The antibody covered a surface of helices, strands and loops on the C-terminal domain of an AMP-binding enzyme from Protostomia. It included a turn of two glycines, a neighbouring acidic loop and a helix with a pair of phenylalanines. All structures and binding effects here came from a prediction model rather than from measurement.

Target: MDKDGYLYFIGREKEMIIRGGVNIYPVEIKKTIVEHPSVAEAQVFSVPDDRHDEEICAWIKLKLNAPPCQAEDIKKFLADKLAFFKIPKHIRFVDQFITTTTGKVQKFKLYQVMANELKEAKK

Starting Fv: VH: QVQLQESGPGLVKPSQTLSLSCTVSGGSISSRGSTWSWIRQYPGKGLEWIGYIRYRGKTNYNPSLKSRITISQHTSENQFSLKLNSVTVADTAVYYCARLSSDFYSASALLIWGQGTMVTVSS VL: QSVLTQPPSASGSPGQSVTISCTGTSSNVGSKFGVSWYQHHPGKAPKLIISEVSYRLSGVPDRFSGSKSGNTASLTVSGLQAEDEAEYYCSSLDKNFRHVFGGGTKLTVL

Predicted starting complex, target first:
């Protein structure tokens, strides 16, 4: 195990979420979400927010045959493991992620979908 | 290496406006993800957070002081400032400027501090 | 609203261990994993020593450690040395991303 039990990524600033002046790294949140027994995959990214500049969004794919799971179940799970300012405000459950032809998840397209939906909801 | 230095008058008369500046060196006040804070310590008392300004200029203030505080950026001088209106003897304190950490495991903590400047409010 | 409660003083002899508590309310203890500890020697700037409950900053001696239980974070200083005599503050963010400090603990080395 390294000194603090974490892997340090080159380029982490490119994926940094700035929520209410706090620099937040999606990899920490993603790793914690996938510890939930019902979760198969997660993607964590920022979306625009009027109050905090950015907000944390998580898209979650549940395991096949997982019991019903609501956003509040995930938030409760995370509350025992993460500081409150790292808990995603927006949680969406999906059957599949938006991917490239090689199967790589396109996080920028997830951002575009969420940003547009949040913009439309304000109307 | 980012360094901070407070400057301003050491003596201010009651009812006047206290004006302090914090000069940033070794980094830019406008760097993405930077958050710049003012903190004070009353004689014989504990630390009190006053407020911060984020790199894009949005502020957050201690509610107990909000009506009297203005924190501003001065990008051309690489400084940020504190104005505290209508001071009384209760505003006598050591004033510190500080930068919020951008590190992975300390993102909510004040890592880099100035040396502090004593401000006395007296007739 | 958010209050972080620390004992006003603590003491120990050189070589002993001392633990300083920081107890929050439910509104700020929900951020108990975001608790930080600062060491403040008179005449100097505060120094961040522990963040996120237990992460020790670079250059901080390993005799400083942080932990939590329930709504209480703890700073433990083992192998107490004269230079550890200082004020110690816990801090966290509230739900509005504002900093809150505990009242501070004056640690005396006997």
């Amino acid at each position: 195990m390294d000194k603090d039990g974490y892997l340090y990524f080159i380029g982490r600033e490119k994926e940094m979420i700035i929520r209410g002046g706090v620099n937040i790294y999606p990899v920490e949140i993603k790793k914690t979400i996938v510890e939930h027994p019902s979760v198969a995959e997660a993607q964590v990214f920022s979306v625009p927010d009027d109050r905090h500049d950015e907000e944390i969004c998580a898209w979650i794919k549940l395991k096949l045959n997982a019991p019903p799971c609501q956003a509040e179940d995930i938030k409760k799970f995370l509350a025992d493991k993460l500081a409150f300012f790292k808990i995603p405000k927006h949680i969406r459950f999906v059957d599949q992620f938006i991917t490239t032809t090689t199967g790589k998840v396109q996080k920028f397209k997830l951002y575009q979908v969420m940003a547009n939906e949040l913009k439309e909801a304000k109307k | 290496q980012v360094q901070l230095q407070e400057s301003g008058p050491g003596l201010v008369k009651p009812s006047q406006t206290l004006s302090l500046s914090c000069t940033v060196s070794g980094g830019s006040i406008s760097s993405r993800g930077s958050t710049w804070s003012w903190i004070r310590q009353y004689p014989g008392k504990g630390l009190e957070w006053i407020g911060y300004i984020r790199y894009r200029g949005k502020t957050n203030y201690n509610p107990s002081l909000k009506s009297r505080i203005t924190i501003s950026q001065h990008t051309s001088e690489n400084q940020f400032s504190l104005k505290l209106n209508s001071v009384t003897v209760a505003d006598t304190a050591v004033y510190y400027c500080a930068r919020l950490s951008s590190d992975f495991y300390s993102a909510s903590a004040l890592l880099i501090w100035g040396q502090g400047t004593m401000v006395t409010v007296s007739s | 609203q958010s209050v972080l409660t620390q004992p006003p003083s603590a003491s120990g002899s050189p070589g002993q261990s001392v633990t300083i508590s920081c107890t929050g309310t439910s509104s700020n203890v929900g951020s108990k994993f975001g608790v930080s500890w600062y060491q403040h020697h008179p005449g100097k700037a505060p120094k961040l020593i522990i963040s996120e409950v237990s992460y020790r900053l670079s250059g901080v001696p390993d005799r400083f450690s942080g932990s939590k239980s329930g709504n209480t974070a703890s700073l433990t200083v083992s192998g107490l040395q004269a230079e550890d005599e200082a004020e110690y503050y816990c801090s966290s963010l509230d739900k509005n991303f504002r900093h809150v400090f505990g009242g501070g603990t004056k640690l005396t080395v006997l």

Numbering is sequential along each chain. Binder residues are labelled VH or VL, and unlabelled residues belong to the target. Each mutant was built on and compared with the template, the best design up to that point.

Relative to the starting template, the mutant carrying VH Gly33 to Tyr, VH Tyr105 to Ala and VL Leu93 to Tyr showed a large loss of predicted affinity. VH Gly33 had hydrogen-bonded through its backbone to Asn23, VH Tyr105 had grazed Tyr6, and VL Leu93 had packed against Phe84 and Phe85. The new rings may have crowded the interface, but the complex could not be modelled reliably.

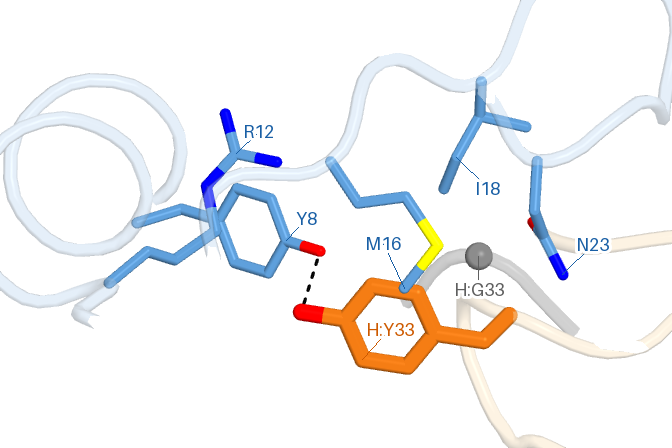
VH Gly33 to Tyr near Ile18 and Asn23, with the old side chain gray, the new one orange and target residues blue. Here and below, any dashes link polar atoms that lie close in one sampled model; the discussion ignores those that don't recur across predictions.

Introducing VH Tyr105 to Arg and VL Lys95 to Arg improved predicted binding. VH Arg105 only brushed Met1, whereas VL Arg95 packed against Phe84, which the lysine had merely grazed. Arginine's flat guanidinium group suits an aromatic face, which may have helped. The VH Phe104 backbone also gained a hydrogen bond to Lys86. Both mutations entered the template.

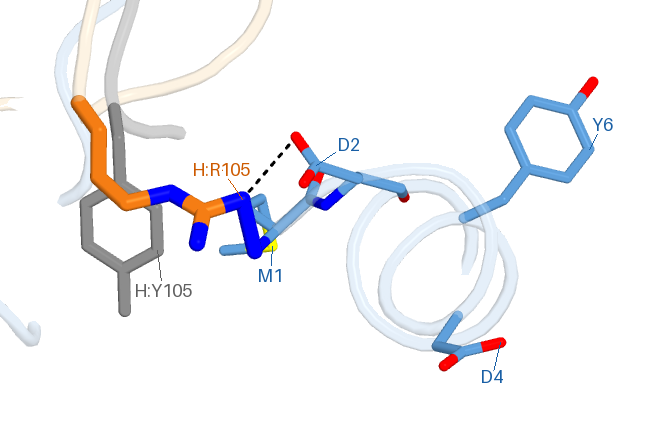
VH Tyr105 to Arg, with Met1, Asp2, Asp4 and Tyr6.

The combination of VH Arg32 to Lys, VH Asp103 to Tyr and VL Leu93 to Tyr was strongly affinity-reducing in the model. No dependable pose emerged. VH Arg32 had bonded to the Met16 backbone, lain against Ile18 and paired with Glu54, while VH Asp103 had no stable contact. The recurrence of VL Tyr93 made it a suspect.

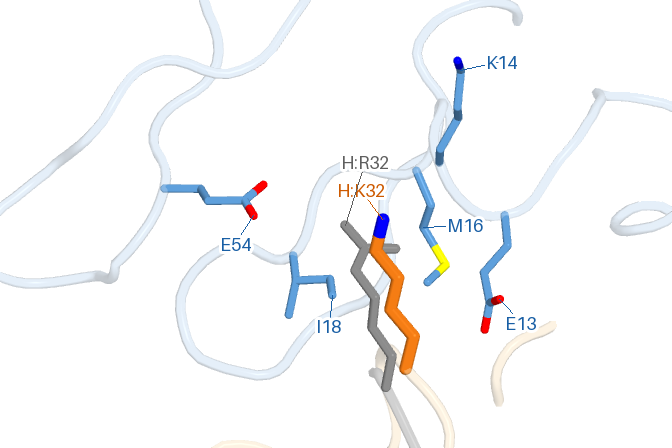
VH Arg32 to Lys, with Met16, Ile18 and Glu54.

With VL Ser31 to Lys, VL Leu93 to Gly and VL Phe97 to Glu, the antibody was predicted to bind far worse. VL Ser31 had bonded to the Phe84 backbone, and VL Phe97 had rested against Arg19, Gly20, Val22, His52 and Phe85. Removing nonpolar cover and adding charge there was probably costly, although the mutant's placement was uncertain.

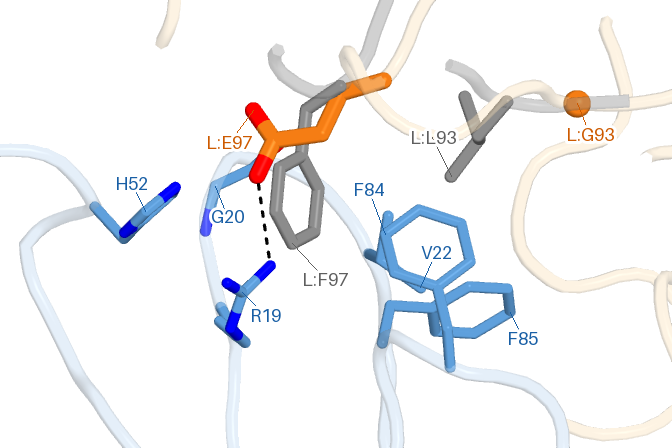
VL Phe97 to Glu and VL Leu93 to Gly, with Val22, Phe84 and Phe85.

After VH Gly33 to Ser, VH Ser101 to Gln and VL Leu93 to Glu, predicted binding deteriorated sharply. Both VH positions had adjoined Asn23. No credible complex was obtained, but a carboxylate would be a poor substitute for leucine against Phe84 and Phe85.

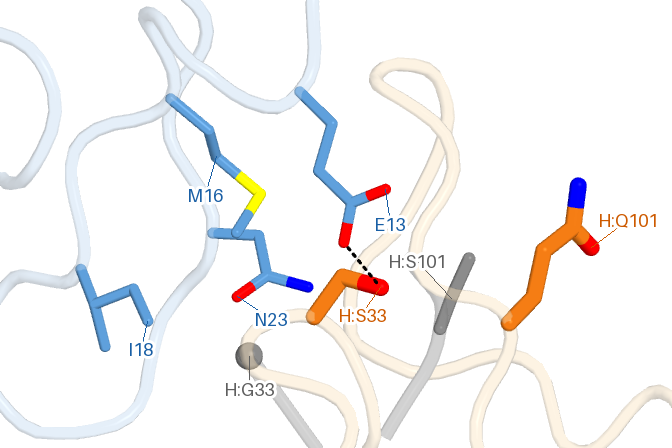
VH Gly33 to Ser and VH Ser101 to Gln, with Ile18 and Asn23.

Against the template, the mutant with VH Arg32 to Asn and VH Gly33 to Thr showed essentially unchanged predicted affinity. VH Asn32 gave up the arginine's contacts and bonded to Tyr8, while VH Thr33 traded the Asn23 bond for packing on Ile18. New bonds from VH Arg54 to Arg51 and VH Ser102 to Asn23 perhaps offset the losses. The template was retained.

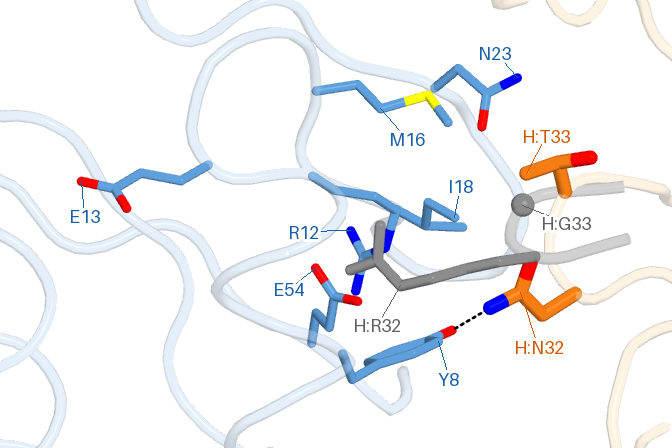
VH Arg32 to Asn and VH Gly33 to Thr, with Tyr8, Ile18, Asn23 and Glu54.

Together, VH Leu100 to Lys, VL Ser31 to Leu and VL Phe97 to Ala severely impaired predicted binding. VH Leu100 and VL Phe97 had both covered Val22, a job suited to neither a charge nor a methyl group, and leucine lacked the hydroxyl of VL Ser31. These remained inferences, as the pose was unreliable.

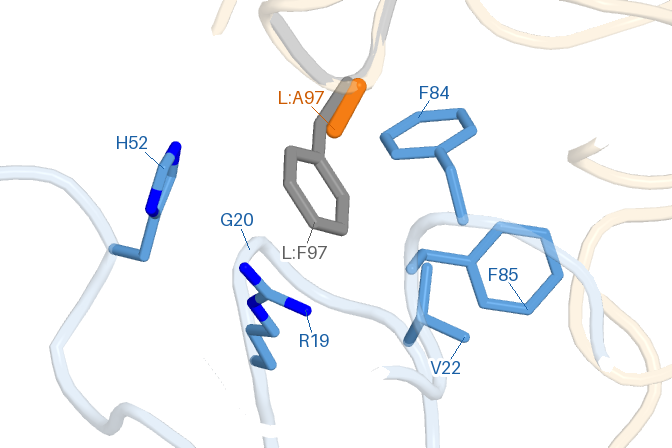
VL Phe97 to Ala, overlaid on the template's pose, with Gly20, Val22 and Phe85.

The set of VH Asp103 to Tyr, VH Ala107 to Leu and VL Phe97 to Leu was computed to be strongly affinity-reducing. VH Ala107 had lightly touched Val22, Asn23 and Phe85, where leucine might not fit. Without a trustworthy pose, the cause stayed open.

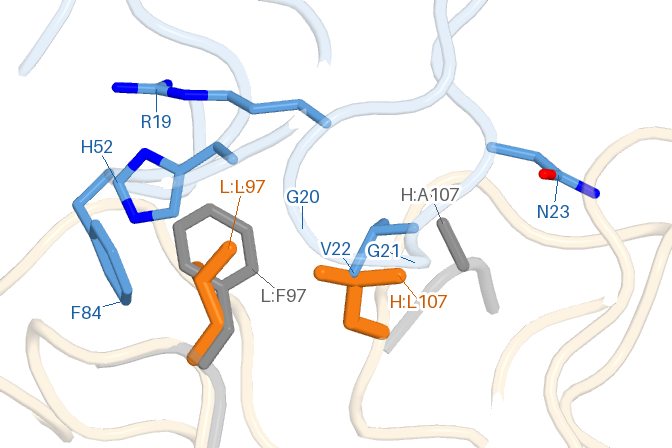
VL Phe97 to Leu and VH Ala107 to Leu, overlaid on the template's pose, with Val22 and Asn23.

Given VH Ala107 to Ser and VL Phe33 to Asn, the antibody was expected to bind better. VH Ser107 still only grazed Val22 and Asn23. VL Phe33 had lain along Asp80 to Ala83, whereas the asparagine packed on Phe84 and bonded to its backbone, and VL Lys32 settled against Lys81 and Leu82. Exposed backbone may have favoured a polar partner. Both mutations were kept.

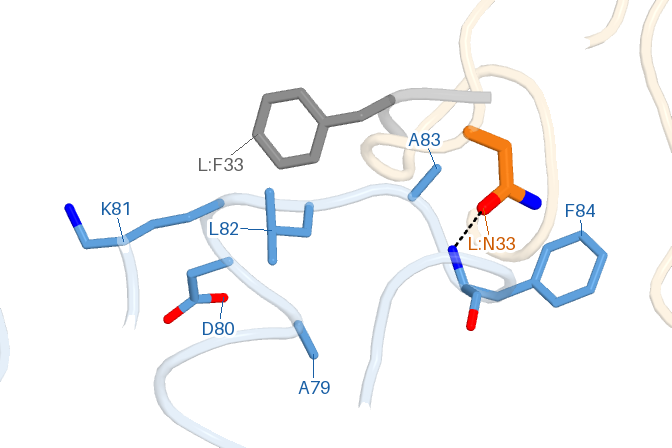
VL Phe33 to Asn, with Ala79 through Phe84.

Following VH Tyr55 to Phe, VH Leu100 to Val and VL Asp94 to Trp, modelled binding weakened. VH Phe55 preserved the packing on Ile18, and VL Trp94, like the aspartate, hardly reached Phe84. The shorter VH Val100 lost Val22, and VL Asn96 lost its bond to Arg51; either could have contributed.

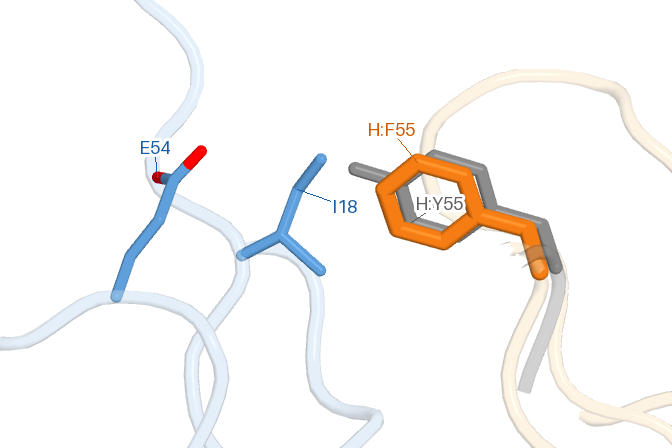
VH Tyr55 to Phe, with Ile18 and Glu54.

Compared with the template, the mutant bearing VL Lys32 to Leu, VL Gly34 to Thr and VL Phe97 to Leu gained predicted affinity. VL Leu32 left Asp80 to Leu82 for Phe84, adding a bond between backbones as VL Asn33 released that residue. VL Thr34 packed on Phe84 and Phe85 where glycine had made no steady contact. The smaller VL Leu97 kept Gly20, Val22 and Phe84, and VH Ser107 now bonded to the Asn23 backbone. Fuller enclosure of the phenylalanines was a plausible explanation, and all three mutations joined the template.

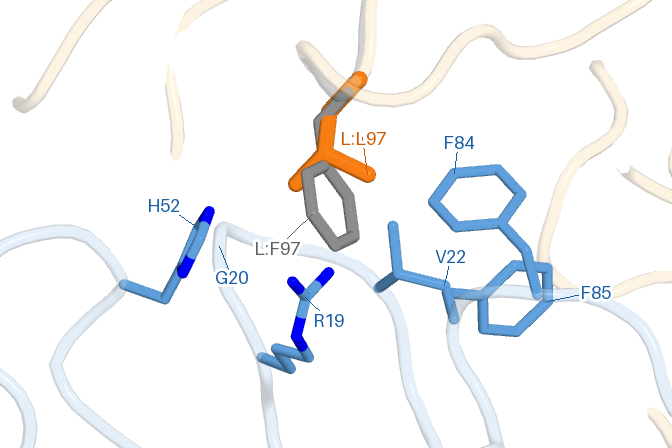
VL Phe97 to Leu, with Gly20, Val22, Phe84 and Phe85.

Introducing VH Tyr52 to Ser, VH Phe104 to Lys and VL Asp94 to Lys had little effect on predicted binding. VH Ser52 lost the bond to the Gly20 backbone. VH Lys104 kept Glu28 and added Tyr25 and a backbone bond to Lys86, possibly compensating, while VL Lys94 stayed peripheral. None was adopted.

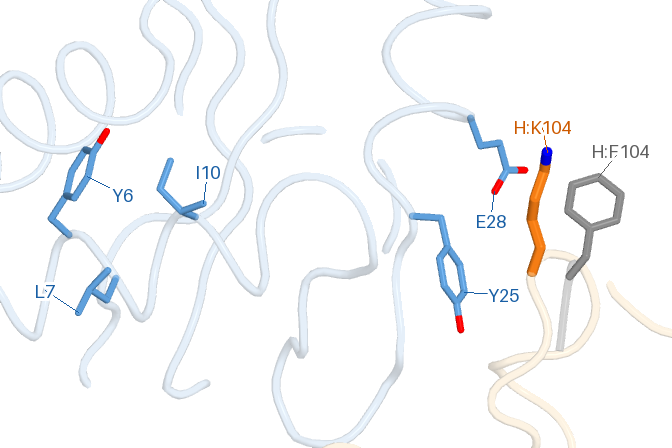
VH Phe104 to Lys, with Tyr25 and Glu28.

The pairing of VH Ser107 to Leu with VL Asp94 to Lys was heavily affinity-reducing in the prediction. VH Leu107 replaced the Asn23 hydrogen bond with packing on Asn23, Tyr25 and Phe85, while VH Thr35 and VH Tyr52 lost their bonds to Gly21 and Gly20. Since VL Lys94 had just been tolerated in other company, the leucine was the likelier cause, perhaps by displacing the glycine turn.

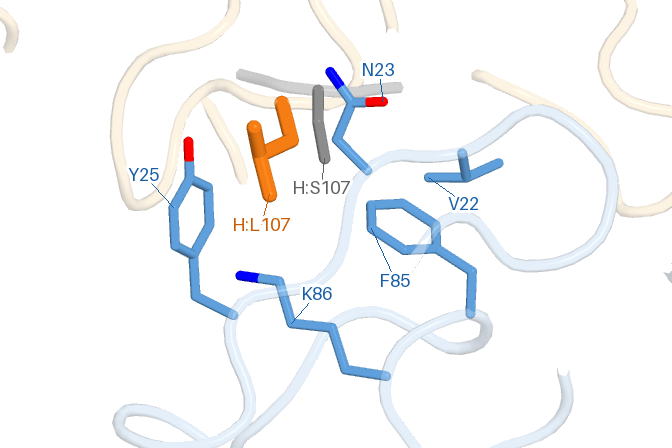
VH Ser107 to Leu, with Asn23, Tyr25 and Phe85.

With VH Tyr52 to Trp, VH Arg56 to His and VH Arg105 to Glu, the antibody was modelled as binding much worse. VH Trp52 lost Gly20, VH position 56 remained out of contact, and VH Arg32 released Met16. VH Arg105 had sat near the like-charged Lys86, but glutamate ended up near Glu28, apparently exchanging one repulsion for another.

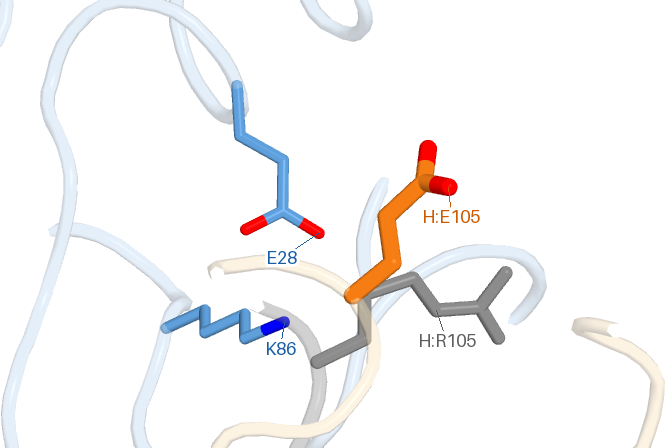
VH Arg105 to Glu, with Glu28 and Lys86.

After VH Lys58 to Tyr, VH Ser107 to Asn and VL Asp94 to Tyr, computed binding fell steeply. VH Tyr58 forfeited the salt bridge to Asp53, and VL Tyr94 barely met Phe84. VH Asn107 kept the Asn23 bond and added packing on Val22 and Phe85, yet VH bonds to Met16, Gly20 and, from VH Gly33, Asn23 disappeared. Lost charge pairing and crowding were both plausible.

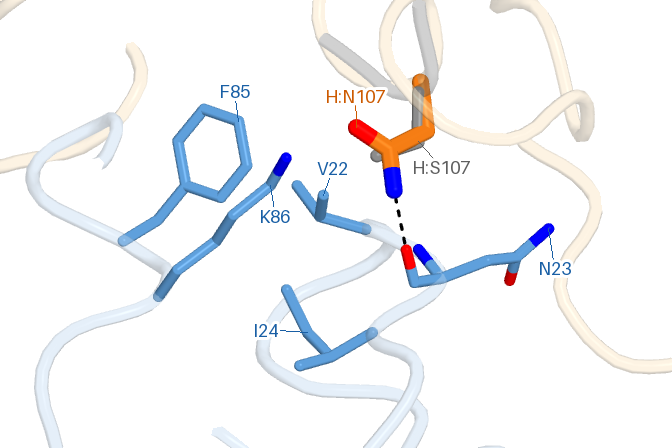
VH Ser107 to Asn, with Val22, Asn23 and Phe85.

Relative to the template, the mutant with VH Leu100 to His and VH Ser108 to Ala lost predicted affinity. These positions let go of Val22 and Phe85 respectively, and VL Leu93 also left Phe85, suggesting a loosened nonpolar core. The salt bridge from VH Lys58 to Asp53 broke too.

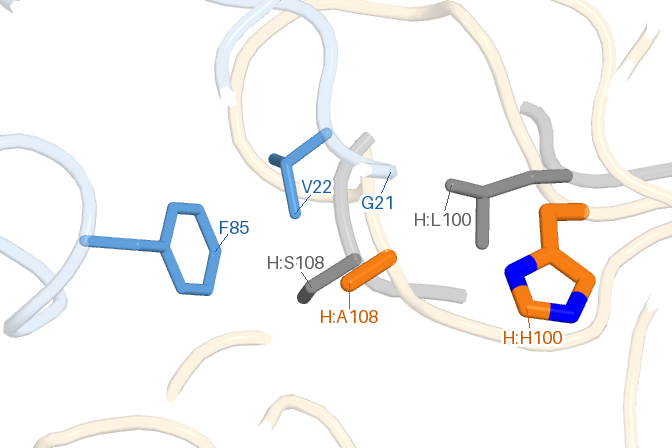
VH Leu100 to His and VH Ser108 to Ala, with Gly21, Val22 and Phe85.

Combining VH Phe104 to Tyr and VL Leu93 to Ala greatly impaired predicted binding. The tyrosine packed on Glu28 as before, but VL Ala93 no longer reached Phe85, and VH Leu100 came off Val22. That pointed to the shortened VL side chain, without isolating it.

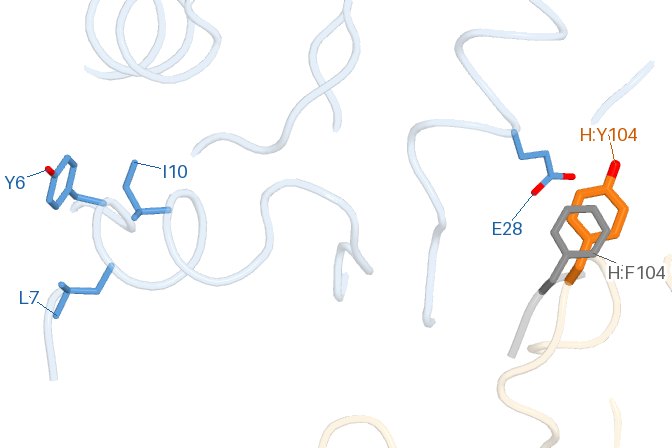
VH Phe104 to Tyr, with Tyr6 and Glu28.

The best design was therefore the last template, carrying VH Arg105 and Ser107 with VL Leu32, Asn33, Thr34, Arg95 and Leu97. It was predicted to bind far better than the starting Fv, with a confidently modelled interface.

Final Fv: VH: QVQLQESGPGLVKPSQTLSLSCTVSGGSISSRGSTWSWIRQYPGKGLEWIGYIRYRGKTNYNPSLKSRITISQHTSENQFSLKLNSVTVADTAVYYCARLSSDFRSSSALLIWGQGTMVTVSS VL: QSVLTQPPSASGSPGQSVTISCTGTSSNVGSLNTVSWYQHHPGKAPKLIISEVSYRLSGVPDRFSGSKSGNTASLTVSGLQAEDEAEYYCSSLDRNLRHVFGGGTKLTVL

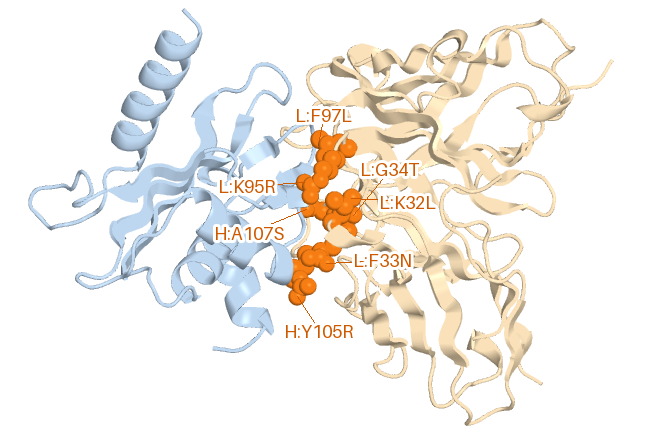
The final complex, with the target pale blue, the binder pale orange and mutated side chains as orange spheres.

Overall, the predictions favoured close, largely aliphatic packing around Val22, Phe84 and Phe85. VL Leu32, Thr34 and Arg95 enclosed Phe84, VL Leu93 and VH Ser108 met Phe85, and VH Leu100 and VL Leu97 covered Val22. Every mutant that replaced VL Leu93 or VH Leu100 fared worse, though always alongside other mutations.

Around that core, the models favoured polar partners for exposed backbone: VL Asn33 for Ala79 and Leu82, VH Thr35 for Gly21, and a small VH Ser107 for Asn23. Basic VH Arg54 and Lys58 suited Asp53, and VH Arg32 suited Glu54, while VH positions 32, 33, 52 and 104 tolerated some combined changes. The predictions argued against bulk at VH 107, acid at VH 105, and charged or very short side chains at VL 93, VL 97 and VH 100.